User: The target is an HPt domain-containing protein from Bacillariophyta, with this sequence: MTSAPSSEFSHVIDYTEAMEQCGDDEEFLRELLSDLRGEVDAQIVKIDEVLKEPVNDQSFLLIMRASHVIKGASSNLMCQQLREGATNLEHAAAGANEIPTEDQASLDAAMEKVREKHVELMKGVESYHAFLKSVHI

The starting binder is a nanobody, with this sequence: ELQLVESGGGLVQAGGSLTVSCAASGFSISNRVMGWSRQAPGKERELVAAIDRDGGTEYADTVKGRFTISRDNAKNTLYLQMNSLKPEDTAMYYCAKKSLILPDTWAYWGQGTQVTVSG

Computed backbone of the complex, before any changes:
């Protein structure tokens, strides 16, 4: 009961390219997509844990690193929405990481941008989960 | 549907034994490097046992000689037999599959099964 996903998910994944990169082995691609879900979910937990706590000197570095992992893994499977959301969050965290800890007003503004990009990434995660459900993963 | 479902956890006395299981569906565990990880409250997840495609096994020093990883390819099920249990073994135990998307890492698809060692 497998088929290419509907066009409503074309922004989530370039499925044709992902299949081509897998030598048209759909069962292999399905396992890779499941592995990506697990990795993304694990990294989101890390980001959420950082965001629950007051900002410290490691906060933005940890968010950068988790976002970087999501970016790399999603790129490997042509999952452009996740890649773009993770890239944007990584950039926001990198910018925030350069702000001196004593400059509270700049840190607050940078954290607001990080939270904005986190919300955008979470929308991509939701869309990815919906895509997987649509193809019975 | 692709799944890894852990079961068999419970409360056991120190010195006792327990076997946890991981039922896989949607792929064959015989074609993968599989393992067991555990996570105690407030600690990072720790790989405790792994089994490769050829049946070769590796164990964390803290469990070596007490734990045995095995699999039943006909049932598509991975096992961890835990003997001589200690309170330090108390943790949530997760079935691990070597990730195909990030090959130097482990993938976790399941919710885990709680093992609690009292005494």
């Amino acid at each position: 009961m497998t088929s290419a996903p509907s066009s409503e998910f074309s922004h989530v994944i370039d499925y044709t390219e992902a299949m081509e990169q897998c030598g048209d082995d759909e069962e292999f691609l399905r396992e890779l997509l499941s592995d990506l879900r697990g990795e993304v979910d694990a990294q989101i937990v890390k980001i959420d844990e950082v965001l629950k706590e007051p900002v410290n000197d490691q906060s933005f570095l940890l968010i950068m690193r988790a976002s970087h992992v999501i970016k790399g893994a999603s790129s490997n499977l042509m999952c452009q929405q996740l890649r773009e959301g993770a890239t944007n969050l990584e950039h926001a965290a990198a910018g925030a990481n350069e702000i001196p800890t004593e400059d509270q007003a700049s840190l607050d503004a940078a954290m607001e941008k990080v939270r904005e990009k986190h919300v955008e990434l979470m929308k991509g995660v939701e869309s990815y989960h919906a895509f997987l459900k649509s193809v019975h993963i | 549907e692709l799944q890894l479902v852990e079961s068999g956890g419970g409360l056991v006395q120190a010195g006792g034994s327990l076997t946890v299981s991981c039922a896989a569906s949607g792929f064959s565990i015989s074609n993968r490097v599989m393992g067991w990880s555990r996570q105690a409250p407030g600690k990072e997840r720790e790989l405790v046992a792994a089994i490769d495609r050829d049946g070769g096994t590796e164990y964390a020093d803290t469990v070596k000689g007490r734990f045995t990883i095995s699999r039943d390819n006909a049932k598509n099920t991975l096992y961890l037999q835990m003997n001589s249990l200690k309170p330090e073994d108390t943790a949530m135990y997760y079935c691990a599959k070597k990730s195909l998307i990030l090959p130097d890492t482990w993938a976790y698809w399941g919710q885990g099964t709680q093992v609690t060692v009292s005494g």

Which part of the target matters here?

Advisor: The site is mostly helical. It includes target F28, R30 to L32, S34 to E39, V69, A73, N76 and L77, plus H136 in a loop, so it mixes nonpolar side chains with polar and charged ones. All structures and binding effects here come from computational prediction, not from laboratory measurement. Residues are numbered sequentially along each chain, without an antibody numbering scheme.

User: Each trial mutates the best binder so far, the parent sequence. What is the expected binding outcome of I to Y at position 101?

Advisor: Probably diminished binding, so I101 stays in the binder's CDR3 loop. Tyrosine brings a larger, aromatic side chain with a hydroxyl group. Neither this variant nor the starting binder can be placed reliably on the target, so contacts cannot explain the loss.

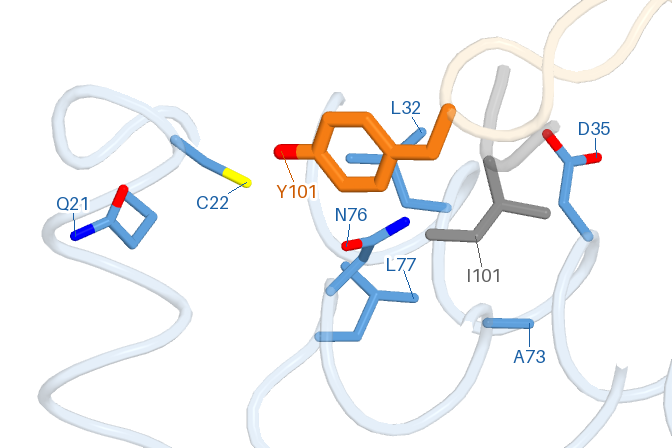
I to Y at binder position 101, with the old side chain in gray, the new one in orange, and target residues including L32, D35, A73 and L77 in blue. The close-ups each come from a single predicted structure, whose polar contacts are dashed; only those that persist from model to model count as bonds in the text.

User: Is R to K at position 53 tolerated without loss of affinity?

Advisor: Yes, and predicted affinity even improves, so K53 enters the parent sequence. The binder now takes a defined position on the target. This CDR2 mutation keeps the positive charge, and the lysine makes no lasting contact with the target, so the benefit is presumably indirect.

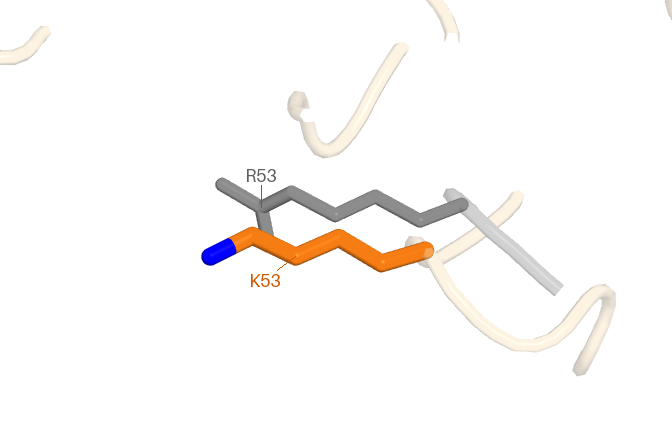
R to K at binder position 53, with no target residue near enough to show.

User: Does I to V at position 101 leave the target bound more firmly than the parent sequence does?

Advisor: No, less firmly in the prediction, and I101 is kept. In the parent sequence, it rests against target D35, A73 and L77, whereas with valine the binder's placement becomes uncertain. Valine is one carbon smaller and may fill that partly nonpolar patch too poorly.

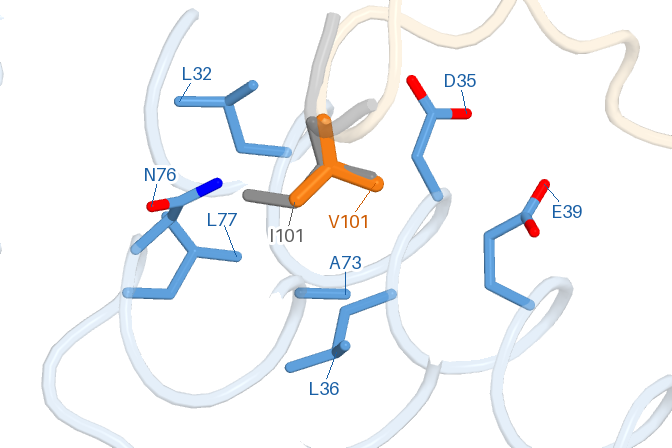
I to V at binder position 101, near target L32, D35, A73 and L77.

User: Does G to S at position 56 weaken or strengthen the association?

Advisor: It is predicted to do neither, and G56 stays. Neither residue at this CDR2 position holds on to the target. Elsewhere, binder A107 gains contact with target D35 while binder F27 loses contact with target E31, changes that may offset each other.

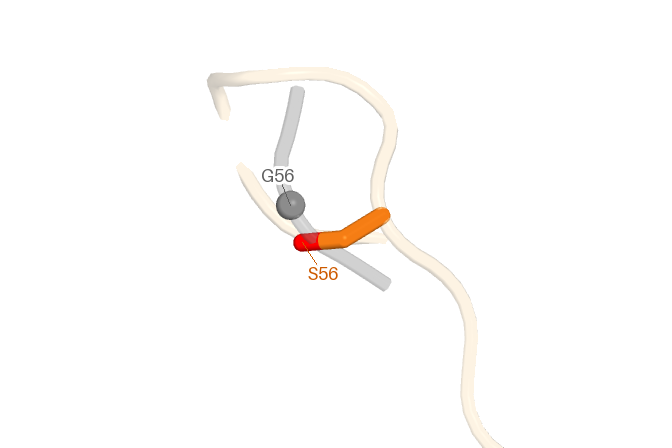
G to S at binder position 56, with no target residue in drawing range.

User: What consequence does L to D at position 100 have for binding?

Advisor: Predicted binding becomes far weaker, so L100 remains. This CDR3 leucine lies against target F28, E31 and L32, and its backbone forms a hydrogen bond to D35. With aspartate, no dependable complex emerges. A short, negative side chain probably gives up the packing and is repelled by target E31 and D35.

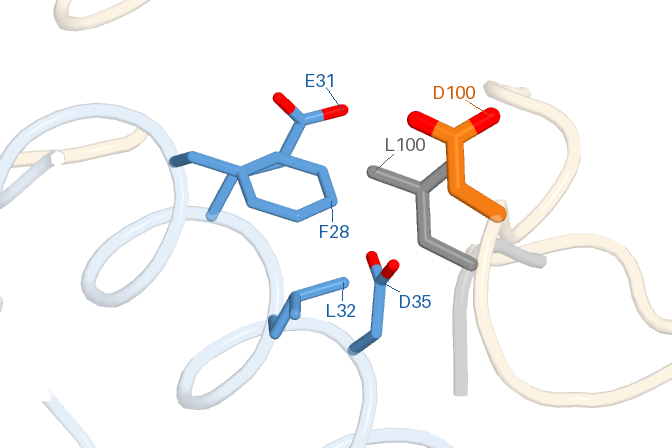
L to D at binder position 100, beside target F28, E31, L32 and D35.

User: Is the variant with F to V at position 27 going to bind worse?

Advisor: Yes, it is expected to bind far worse, and F27 is retained. This CDR1 phenylalanine leans on target E31, and with valine the binding arrangement is unresolved. Valine may be too short to reach, or the ring may also support the shape of the loop.

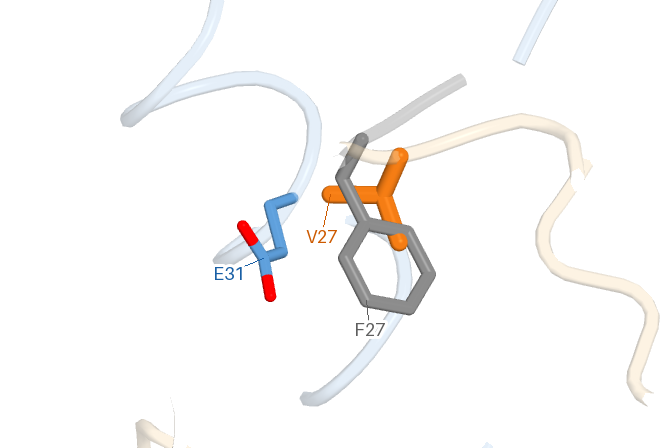
F to V at binder position 27, next to target E31.

User: What is the expected outcome of L to V at position 100?

Advisor: Probably greatly diminished binding, so the parent sequence keeps leucine. Its contacts with target F28, E31 and L32 give way to an uncertain placement of the binder. Valine is nonpolar too, but shorter and branched next to the backbone, which suggests that reach or shape matters here.

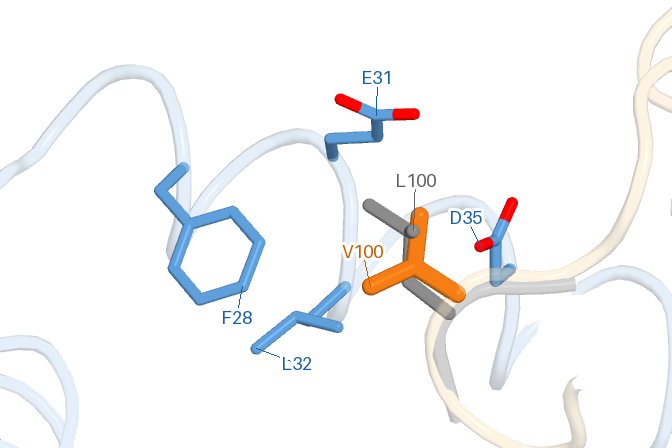
L to V at binder position 100, with target F28, E31, L32 and D35.

User: Is D to G at position 104 tolerated without loss of affinity?

Advisor: Yes, and computed affinity improves, so G104 is carried forward. Neither residue at this CDR3 position touches the target consistently, but binder A107 now settles against target D35. Glycine may let the loop bend more favorably, and removing a negative charge could help near an acidic site.

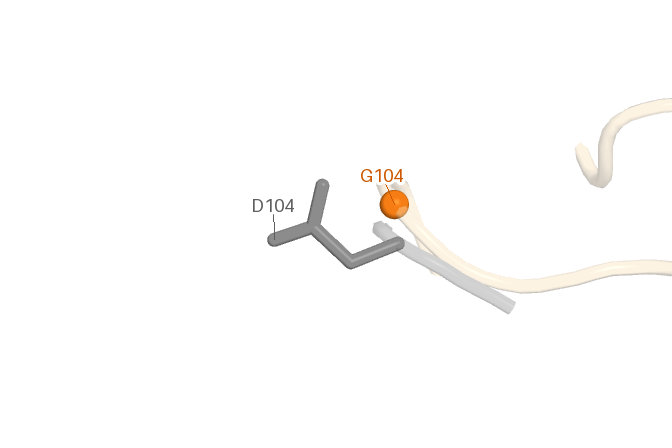
D to G at binder position 104, with no target residue close enough to appear.

User: I'm curious whether V to T at position 33 leaves the target bound more firmly.

Advisor: No, about as firmly according to the prediction, and V33 stays. Threonine adds a hydroxyl group while keeping a similar shape. Neither side chain at this CDR1 position steadily engages the target, which fits the neutral result.

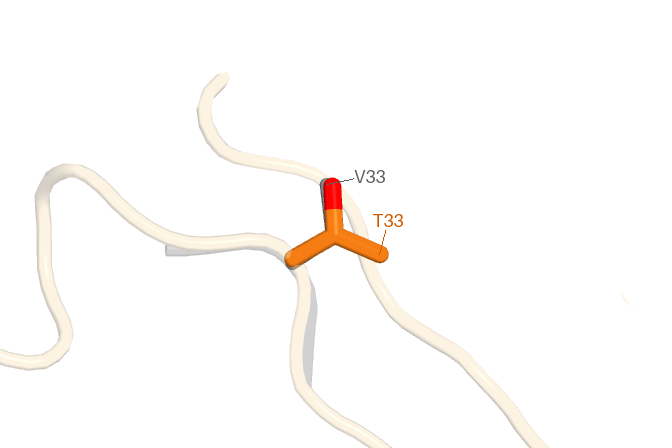
V to T at binder position 33, with no target residue near enough to draw.

User: Does L to R at position 100 weaken or strengthen the association?

Advisor: Neither, as modelled, so L100 stays. Arginine preserves the contacts with target F28 and E31 and the backbone hydrogen bond to D35. It loses target L32 but forms a salt bridge with E31. Its long hydrocarbon stem seems to stand in for part of leucine, and the charge pairing may make up the rest.

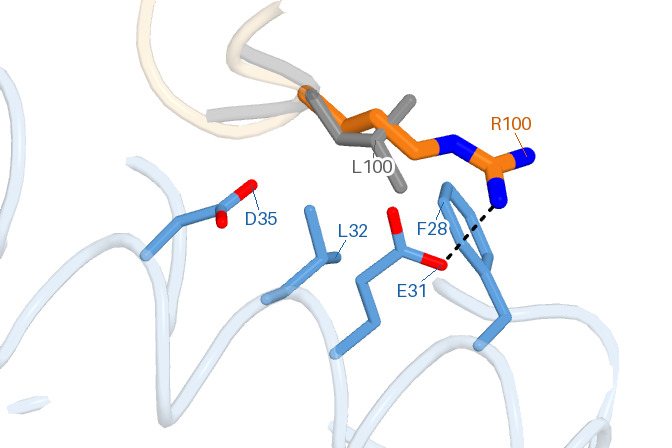
L to R at binder position 100, alongside target F28, E31, L32 and D35.

User: What consequence does I to M at position 101 have?

Advisor: Essentially none for predicted binding, and I101 is kept. In the current parent sequence, isoleucine touches target L32, D35, A73 and L77, with a backbone hydrogen bond to N76. Methionine keeps D35, A73 and L77, trades L32 for L36 and E39, and moves the backbone bond to D35.

Binder L2 also gains contact with target S34, while binder L102 loses target A73. A flexible nonpolar side chain of similar size apparently fills the patch differently but equally well.

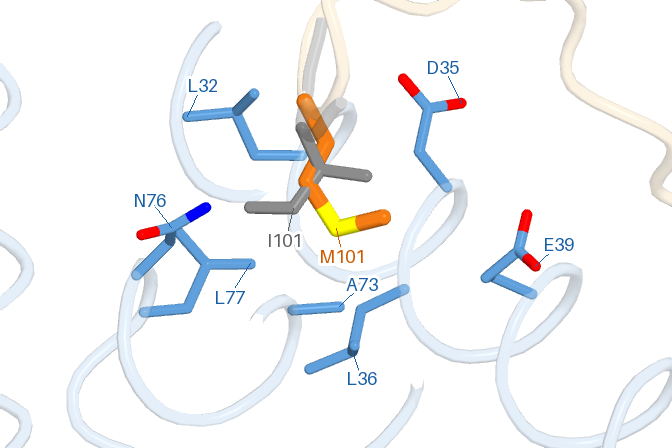
I to M at binder position 101, among target L32, D35, L36, E39, A73, N76 and L77.

User: Is the variant with L to M at position 100 going to bind worse?

Advisor: No, it is expected to bind about equally, and the parent sequence is unchanged. Methionine loses leucine's contact with target L32 but still meets F28 and E31 and keeps the backbone bond to D35. Together with the arginine result, this suggests that a sufficiently long side chain here can do without L32.

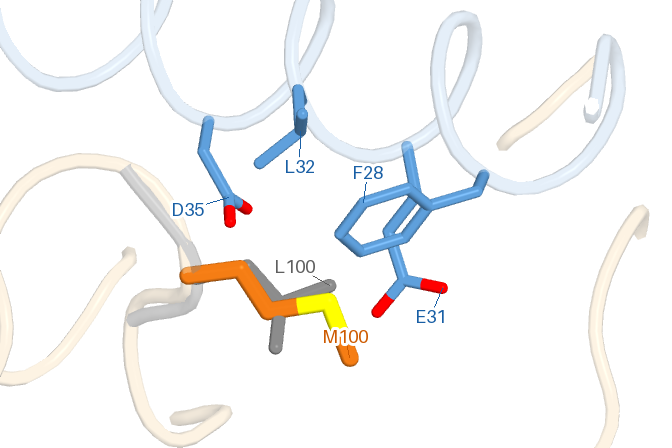
L to M at binder position 100, near target F28, E31, L32 and D35.

User: What is the expected binding outcome of A to D at position 107?

Advisor: Probably much poorer binding, so A107 remains. This CDR3 alanine sits against target D35, and the variant has no trustworthy position on the target. Aspartate would add bulk and set one negative charge against another, and either could be responsible.

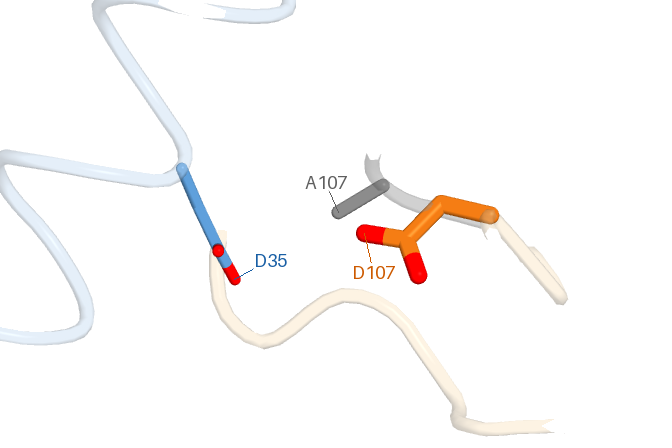
A to D at binder position 107, beside target D35.

User: Is S to K at position 99 tolerated without loss of affinity?

Advisor: No, predicted affinity falls sharply, and S99 is kept. This CDR3 serine only grazes target D35, yet with lysine the binder no longer settles into a clear position. A positive charge might seem to suit the acidic surface, but the long side chain may crowd the interface or distort the loop.

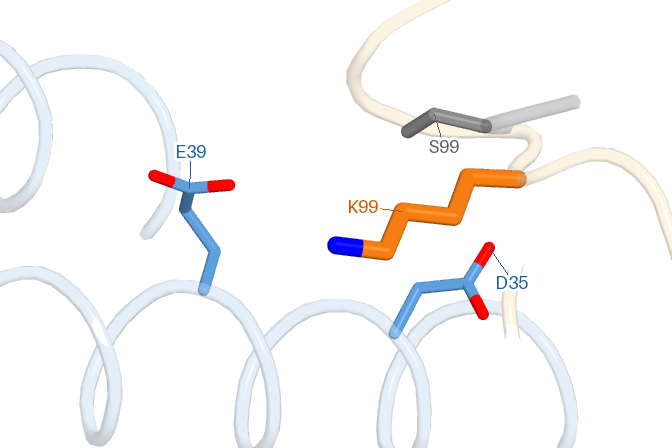
S to K at binder position 99, near target D35 and E39.

User: Does A to R at position 107 leave the target bound more firmly?

Advisor: No, far less firmly in the prediction, and alanine stays. Arginine could in principle pair with target D35, which alanine touches, yet the complex becomes poorly defined. Since both charges fare badly here, limited room is a likelier shared cause than the sign of the charge.

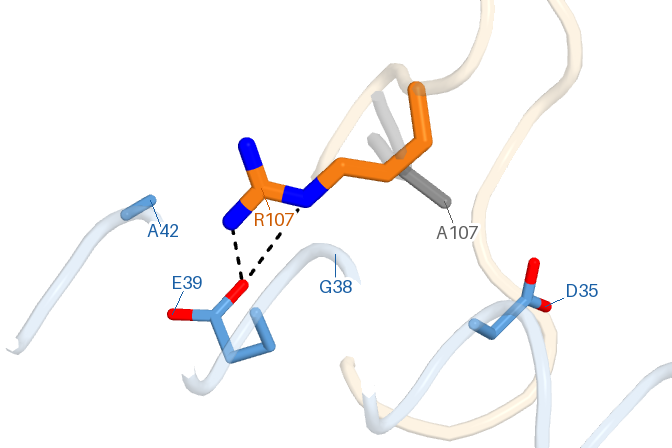
A to R at binder position 107, with target D35, G38, E39 and A42.

User: Does K to E at position 98 weaken or strengthen the association?

Advisor: It is predicted to strengthen it greatly, so E98 joins the parent sequence. The lysine at this CDR3 position has no persistent contact with the target, and glutamate merely brushes target D35, so direct contacts do not explain the gain. Reversing the charge may instead alter interactions within the binder and steady the loop.

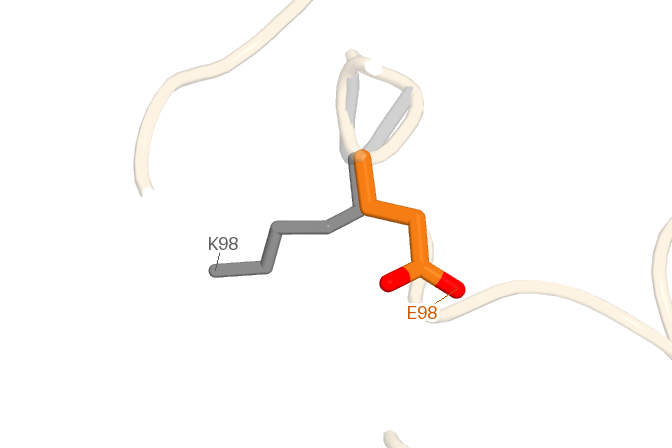
K to E at binder position 98, with no target residue close enough to be drawn.

User: What consequence does I to N at position 101 have for binding?

Advisor: Modelled binding becomes far weaker, so I101 remains. Isoleucine now nestles among target L32, D35, L36, A73 and L77. Asparagine preserves the backbone hydrogen bond to target N76 but packs only against L77. Its polar amide is probably a poor match for this largely nonpolar patch, and the backbone bond does not appear to compensate.

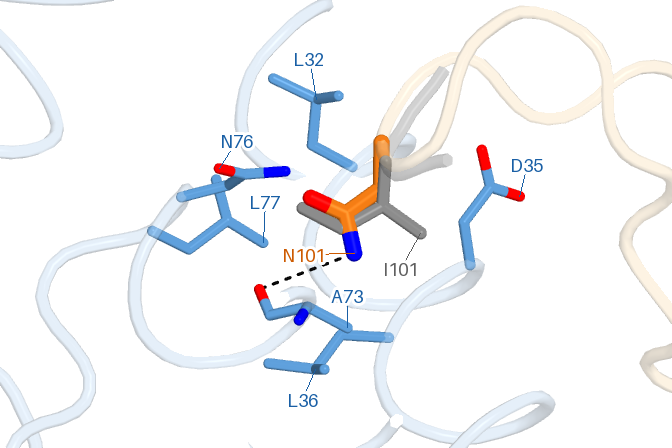
I to N at binder position 101, among target L32, D35, L36, A73, N76 and L77.

User: Which design is best overall?

Advisor: It combines R to K at position 53, D to G at position 104 and K to E at position 98, giving this sequence: ELQLVESGGGLVQAGGSLTVSCAASGFSISNRVMGWSRQAPGKERELVAAIDKDGGTEYADTVKGRFTISRDNAKNTLYLQMNSLKPEDTAMYYCAKESLILPGTWAYWGQGTQVTVSG

It is predicted to bind far better than the starting nanobody, with a confidently modelled interface.

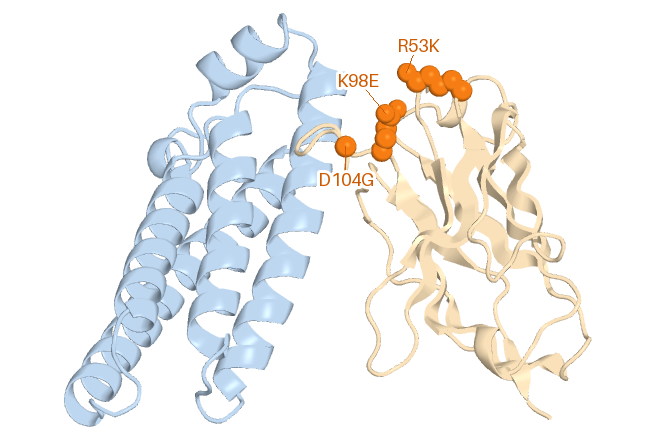
The whole final complex, with the target in pale blue, the binder in pale orange, and the mutated positions 53, 98 and 104 as orange spheres.

User: What does this target want from a binder?

Advisor: The predictions favor a nonpolar stretch of CDR3, with binder L100 against target F28, E31 and L32, binder I101 in the patch around target L36, A73 and L77, and binder L102 against target E39 and A73. Position 100 seems to need reach, which leucine, methionine and arginine supply. Position 101 suits a medium-sized nonpolar side chain, isoleucine or methionine.

Around that core, target E31 and D35 are the main partners. Binder K97 forms salt bridges with both, binder R32 pairs with E31, and binder W109 touches both and hydrogen-bonds to D35. Binder L2 and F27 add packing at target E31. No trial tests positions 2, 32, 97, 102 or 109, so their roles rest on modelled contacts alone.

The predictions also favor keeping F27 large, keeping S99 and A107 small, and retaining K53, E98 and G104, which appear to help indirectly. They argue against valine at 27, 100 or 101, aspartate at 100 or 107, and tyrosine or asparagine at 101. They also disfavor long positive side chains at 99 and 107, even though the neighboring target surface is acidic.